The target is a putative NagC-like transcriptional regulator from Gammaproteobacteria, possibly a single domain of it.

Target sequence: MQRTGFNNARVRQANKSIFLSHLWREKQLSKSQLSQLTGLSIPAVSNILAELLSEGLIGHSTEHLSKRGVNSGSYQIPSTAPGHCA

Starting nanobody (VHH): QVQLVESGGGLVQTGGSLRLSCAASGRTSNIIIVGWFRQAPGKEREFVSSIVNLVTPTFYANSVKGRFTISRDNAKNTVYLQMNSLKAEDTAVYYCAALVVVGRPGGVGRLIDYWGQGTQVTVSS

Here is the predicted structure of the unmutated complex.
Amino acid sequence: MQRTGFNNARVRQANKSIFLSHLWREKQLSKSQLSQLTGLSIPAVSNILAELLSEGLIGHSTEHLSKRGVNSGSYQIPSTAPGHCA
Amino acid sequence: QVQLVESGGGLVQTGGSLRLSCAASGRTSNIIIVGWFRQAPGKEREFVSSIVNLVTPTFYANSVKGRFTISRDNAKNTVYLQMNSLKAEDTAVYYCAALVVVGRPGGVGRLIDYWGQGTQVTVSS
């Protein structure tokens, strides 16, 4: 998937929803994992994540870093209460 | 408040097909993503497929790629999972789930998921 060059409100909202889909499916993902999954550059991924963080929709954790290596941190959708089938 | 009702499960032979439906009602405009998950006896619930509300991409677990297709009918607020070439390993309860945004747009928000009751799919050899 190629998602480059477009910077309008519809593309930005689509990218946020795609990121949420990946995070909803996976327990947590790093910036590099999201870059690999979406084909977006690290700076573009960082911008989308910053917006989702500012909206309160996701969290960022630095837990589970290796003893030596990359300090990438990970992002997740915070725990949610289950919905009910009415 | 979002309600999800699955249908279309049943007993089918290996190699057969089934189409699951997930009908959504309530505040459906707040749904961002609809997904299918499944849980076999004694196993954890696992992701099957998802579709994003506004745009194109669909996602599939590797075990179902090429056999399952997710689609949407916006007029009916219904998401479908077409399951072809079914295998015994596909036997499970299939759940529809929706990820919903609540709270103020552009301010502090929150994501809540809603789940249907599940529909049994049994694939016999």

The site centered on a helical stretch of the target, A14 to R25, where W24 met several binder side chains. The binder's CDR2 lay along this stretch, while CDR3 reached target E55, T80 and a hydrophobic patch formed by L20, L57 and I77. Numbering is sequential along each chain and follows no antibody scheme. All structures and outcomes here came from computation, and none was measured.

## L99→I

Substituting L99→I in CDR3 decreased predicted affinity. Isoleucine rested against target W24 as leucine had, but binder D113 lost its packing on that ring. Branching closer to the backbone may have disturbed the fit, and the starting design remained the current lead.

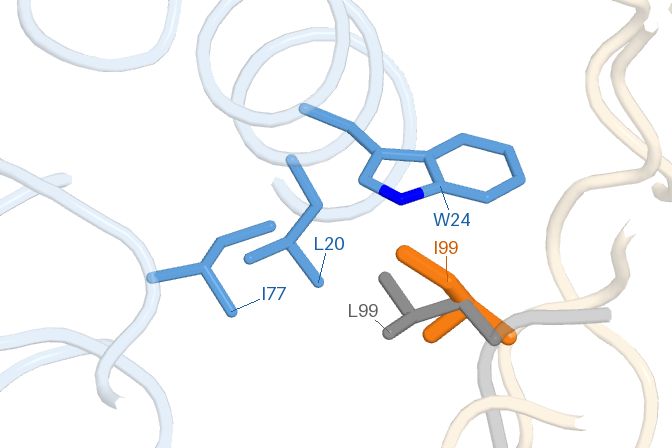
L99→I is shown with the old side chain gray, the new one orange, and target L20, W24 and I77 blue. Dashes in these pictures mark polar contacts in a single prediction; the discussion ignores those that don't recur across predictions.

## P57→I and L99→T

Pairing P57→I in CDR2 with L99→T was predicted to diminish binding. Position 57 kept its contact with target I18, while threonine replaced packing on target W24 with a hydrogen bond. Losing leucine's nonpolar surface may have outweighed contacts gained elsewhere, although neither substitution was tested alone.

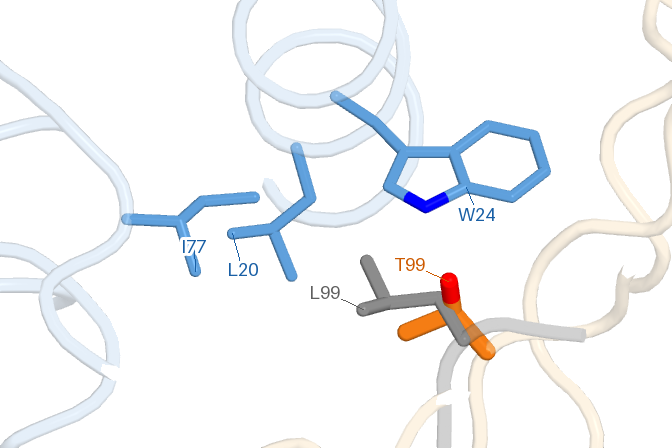
L99→T is shown beside target L20, W24 and I77.

## V52→Y

With V52→Y in CDR2, predicted affinity was lower. Both valine and the much larger tyrosine lay against target S17, so the contacts did not explain the decline.

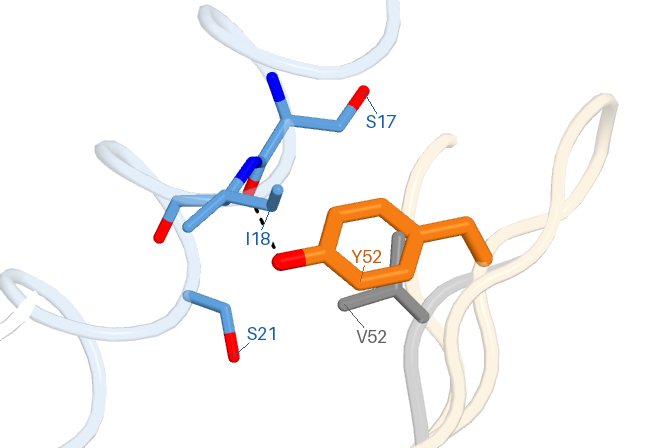
V52→Y appears with target S17, I18 and S21.

## L111→F and D113→G

The CDR3 variant carrying L111→F and D113→G was expected to be a weaker binder. Leucine had covered target L20, L57 and I77, while aspartate had touched target W24 and hydrogen-bonded to T80. The variant could not be placed reliably on the target, leaving its contacts unknown.

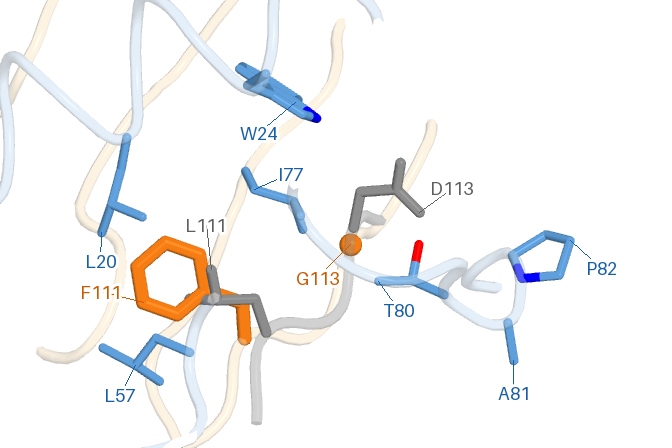
L111→F and D113→G are laid onto the earlier design's pose, near target L20, W24, L57, I77 and T80.

## V108→R

Predicted affinity increased with V108→R in CDR3. Valine had only grazed target E55, whereas arginine packed against it. A long, positively charged side chain plausibly suited this acidic residue, although no salt bridge was identified. This variant became the current lead.

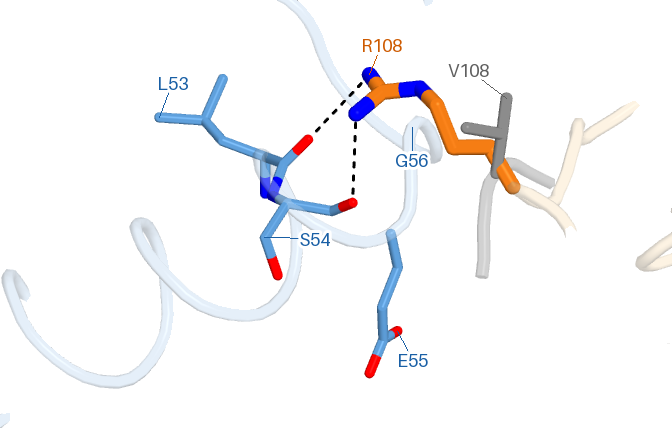
V108→R is shown with target L53, S54, E55 and G56.

## G35→S and G109→R

Together, G35→S in CDR1 and G109→R in CDR3 left predicted affinity about the same. Serine made fuller contact with target W24, but arginine lost glycine's backbone hydrogen bond to target E55 and only brushed that region. The effects may have canceled, and neither substitution was kept.

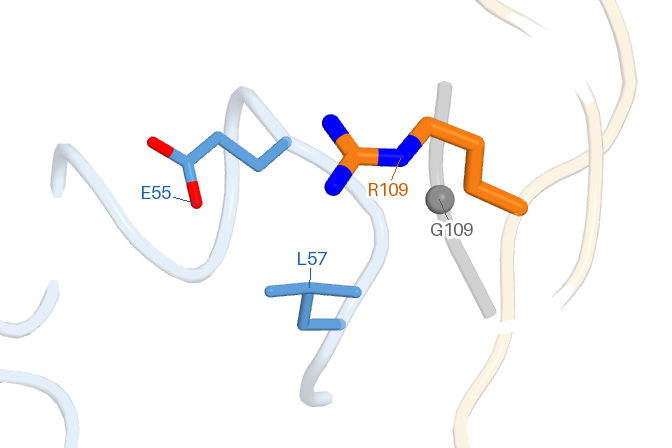
G109→R appears beside target E55 and L57.

## I32→V

Shortening a CDR1 side chain through I32→V made little difference to predicted affinity. Isoleucine had leaned on target L20, while valine scarcely reached L20 or S17, suggesting that this packing contributed little. The current lead retained I32.

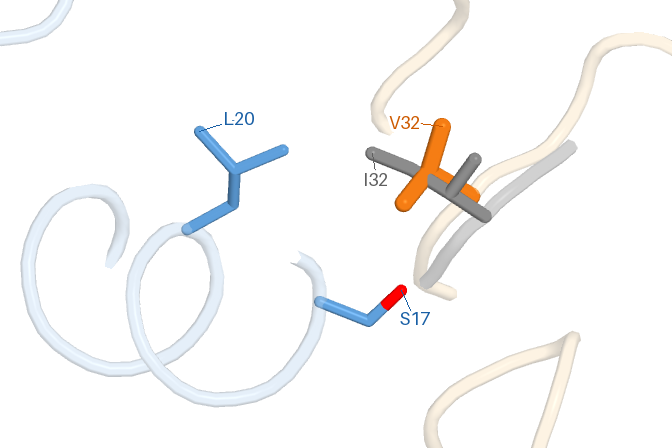
I32→V is shown near target S17 and L20.

## A97→G

Predicted affinity held roughly steady after A97→G in CDR3. Removing the methyl group nearly ended this position's contact with target W24, but binder W115 now met the ring, perhaps compensating. The substitution was not carried forward.

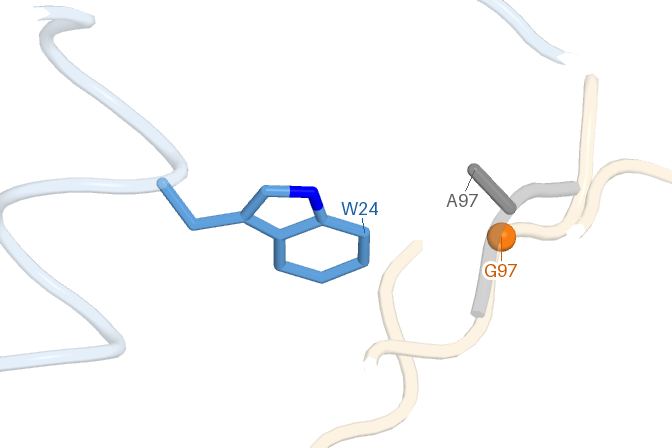
A97→G is shown next to target W24.

## L111→M

The substitution L111→M was predicted to diminish binding. Methionine covered target L20, L57 and I77 just as leucine had, and added a backbone hydrogen bond to target T80. These contacts did not account for the loss, though a longer, more flexible chain may have fitted the patch less well.

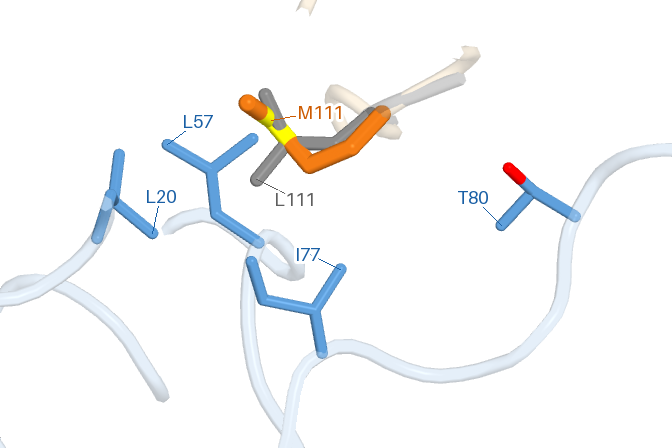
L111→M appears with target L20, L57, I77 and T80.

## V34→W

Introducing V34→W in CDR1 left predicted affinity essentially unchanged. Despite its size, tryptophan made only glancing contact with target W24, as valine had. Binder L111 gained a backbone hydrogen bond to target S79 without evident benefit, and V34 stayed.

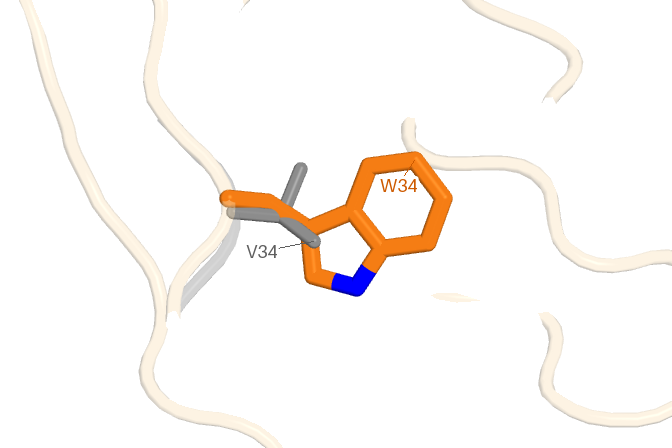
V34→W is shown with no target residue close enough to be drawn.

## L111→Y

With L111→Y, predicted affinity decreased sharply. Leucine had sat on target L20, L57 and I77, but the tyrosine variant yielded no trustworthy binding arrangement. The earlier phenylalanine-containing variant had also lacked one, suggesting that this position could not readily accommodate an aromatic ring.

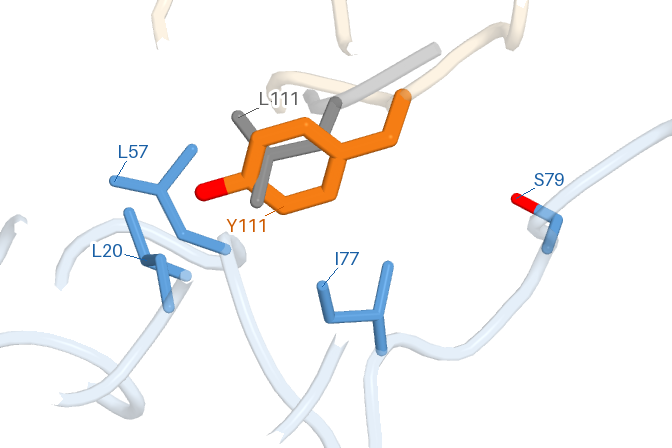
L111→Y is shown with target L20, L57, I77 and S79.

## I33→V

In CDR1, I33→V was predicted to boost binding. Valine preserved the contacts with target S21 and W24 but gave up L20, while neighboring binder I32 gained contact with target S17. Trimming the side chain may have let the loop settle more comfortably against the helix. The current lead now carried V108→R and I33→V.

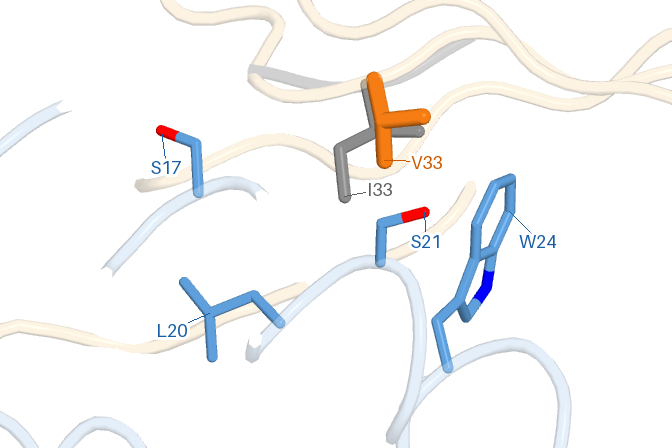
I33→V appears with target S17, L20, S21 and W24.

## L99→N and D113→Y

Combining L99→N with D113→Y gave a much lower predicted affinity. In the current lead, L99 spanned target L20, W24 and I77, whereas asparagine reached only W24. Tyrosine spread over the target's loop, contacting I77, A81, G83 and H84 and forming a backbone hydrogen bond with P82, but aspartate's bonds to target W24 and T80 were gone. The broader contact apparently could not offset those losses and a polar amide in a hydrophobic setting.

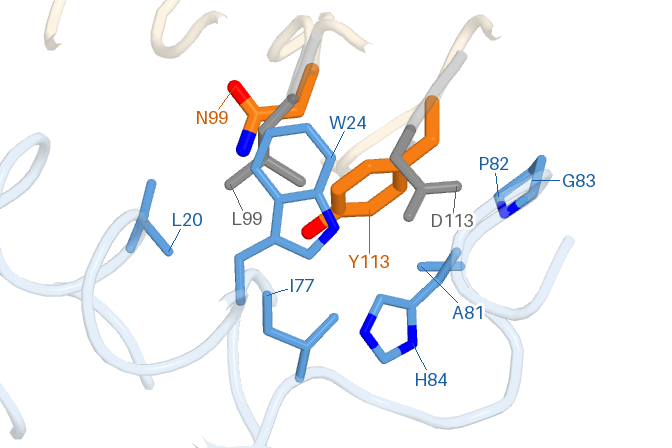
L99→N and D113→Y are shown with target L20, W24, I77 and A81 through H84.

## S50→Y

The CDR2 variant S50→Y was expected to be a weaker binder. Serine by now hardly touched target S21, while tyrosine packed against target S21 and R25 and hydrogen-bonded to H22. The richer contacts left the outcome unexplained, although accommodating the ring may have carried a cost.

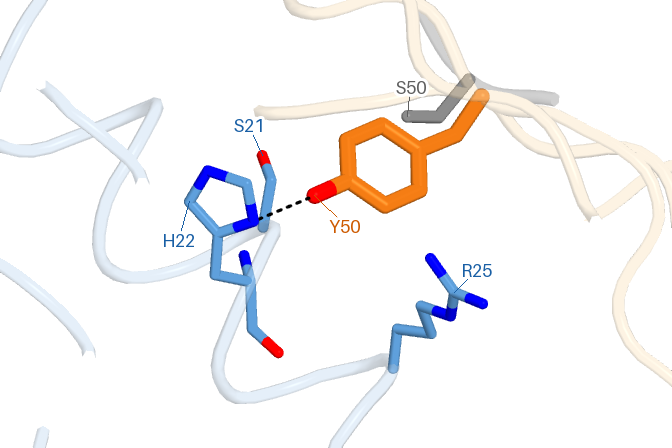
S50→Y appears beside target S21, H22 and R25.

## D113→S

After D113→S, predicted affinity was much as before. Serine preserved the hydrogen bond to target W24 while losing the packing on it and the bond to target T80. Those contacts and the negative charge therefore seemed dispensable, though the current lead kept aspartate.

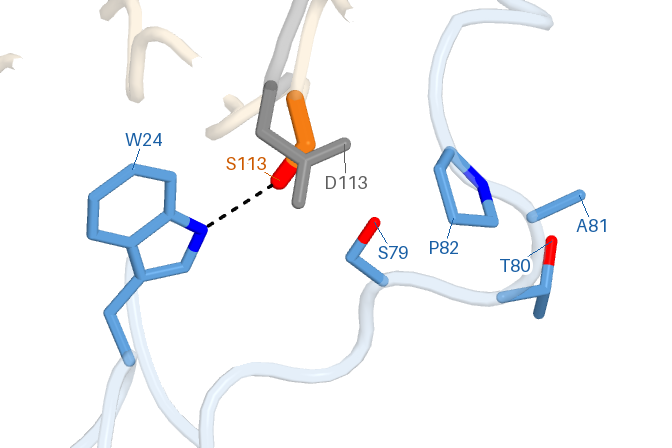
D113→S is shown with target W24 and S79 through P82.

## D113→Y

On its own, D113→Y decreased predicted affinity. Tyrosine lay against target W24, I77 and A81 but made neither of aspartate's hydrogen bonds. Since serine had been tolerated, a small partner for the tryptophan's ring NH appeared preferable to bulk. The decline was milder than with L99→N included, implying that asparagine had added its own penalty.

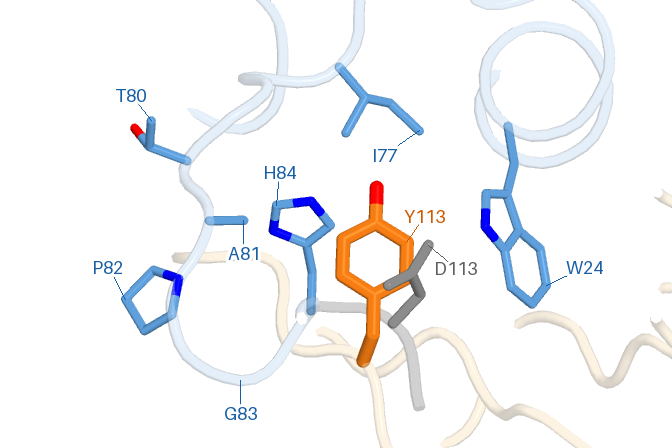
D113→Y appears with target W24, I77 and T80 through H84.

## G109→L and L111→A

Predicted affinity was higher with G109→L and L111→A together. The new leucine kept the backbone hydrogen bond to target E55 and added packing on E55 and L57. Alanine largely withdrew from the hydrophobic patch, while binder V101 gained contact with target L57. Redistributing bulk may have improved the fit of CDR3, but neither substitution could be credited separately. Both entered the current lead.

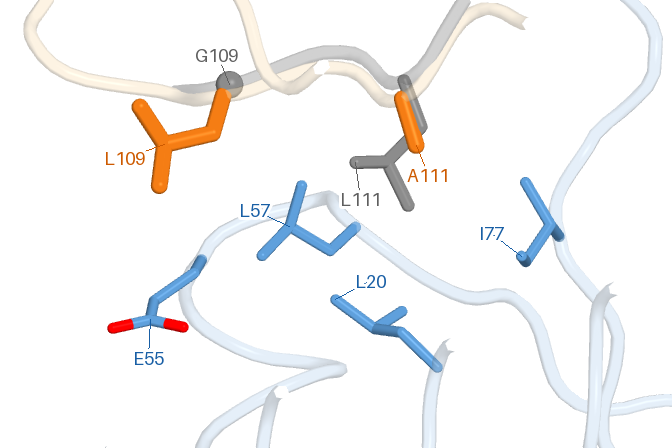
G109→L and L111→A are shown with target L20, E55, L57 and I77.

## A97→N and R110→Y

The CDR3 pair A97→N and R110→Y was predicted to diminish binding greatly. Asparagine kept alanine's contact with target W24 and added a hydrogen bond, but binder D113 lost both its bond and its packing there. Arginine had skimmed target L57, T80 and A81, and tyrosine skimmed only L57. Disruption around W24 was a plausible cause, although the two effects were not separated.

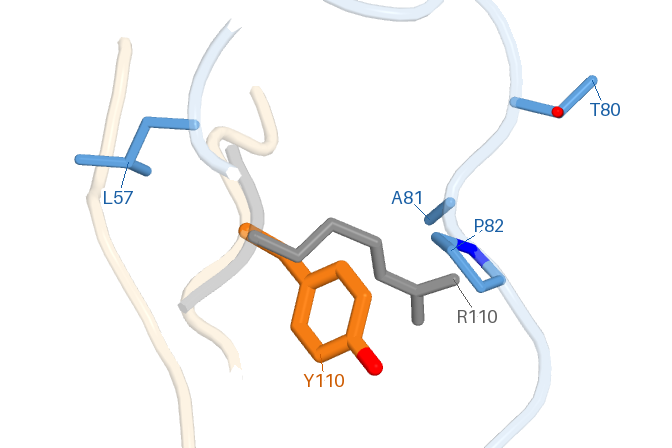
R110→Y appears with target L57, T80, A81 and P82.

## What the predictions favor

The best design combined I33→V, V108→R, G109→L and L111→A. Its predicted affinity was far higher than that of the starting nanobody, and its interface was modeled with confidence.

Final sequence: QVQLVESGGGLVQTGGSLRLSCAASGRTSNIIVVGWFRQAPGKEREFVSSIVNLVTPTFYANSVKGRFTISRDNAKNTVYLQMNSLKAEDTAVYYCAALVVVGRPGGRLRAIDYWGQGTQVTVSS

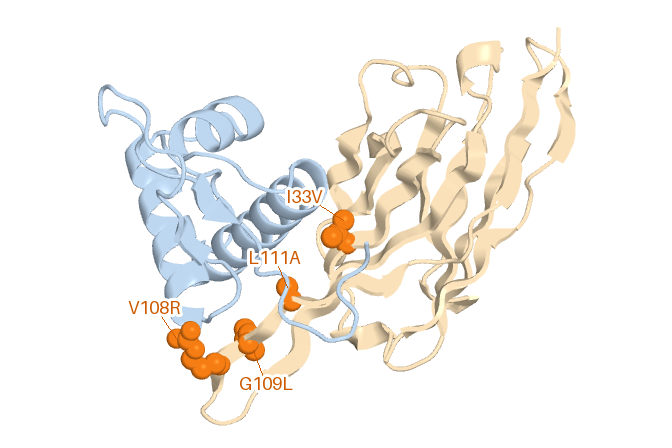
The final complex is shown with the target pale blue, the binder pale orange and the side chains that differ from the start as orange spheres.

The predictions favor a mostly hydrophobic surround for target W24, supplied by binder V33, F37, A97 and L99. Leucine is preferred at 99, where it also reaches target L20 and I77, and valine is preferred to isoleucine at 33. Position 113 suits a small hydrogen-bonding residue such as aspartate or serine. Binder F47, V52, V55, P57 and F59 extend the interface along the target helix.

Near target E55 and L57, the predictions favor arginine at binder position 108, and leucine at 109 paired with alanine at 111, with the backbone hydrogen bond to E55 intact. They disfavor tyrosine at 50, 52 or 113, methionine or aromatic rings at 111, and isoleucine or, probably, polar residues at 99. Additional contacts alone were a poor guide to predicted affinity, particularly when they came at the expense of existing interactions with target W24.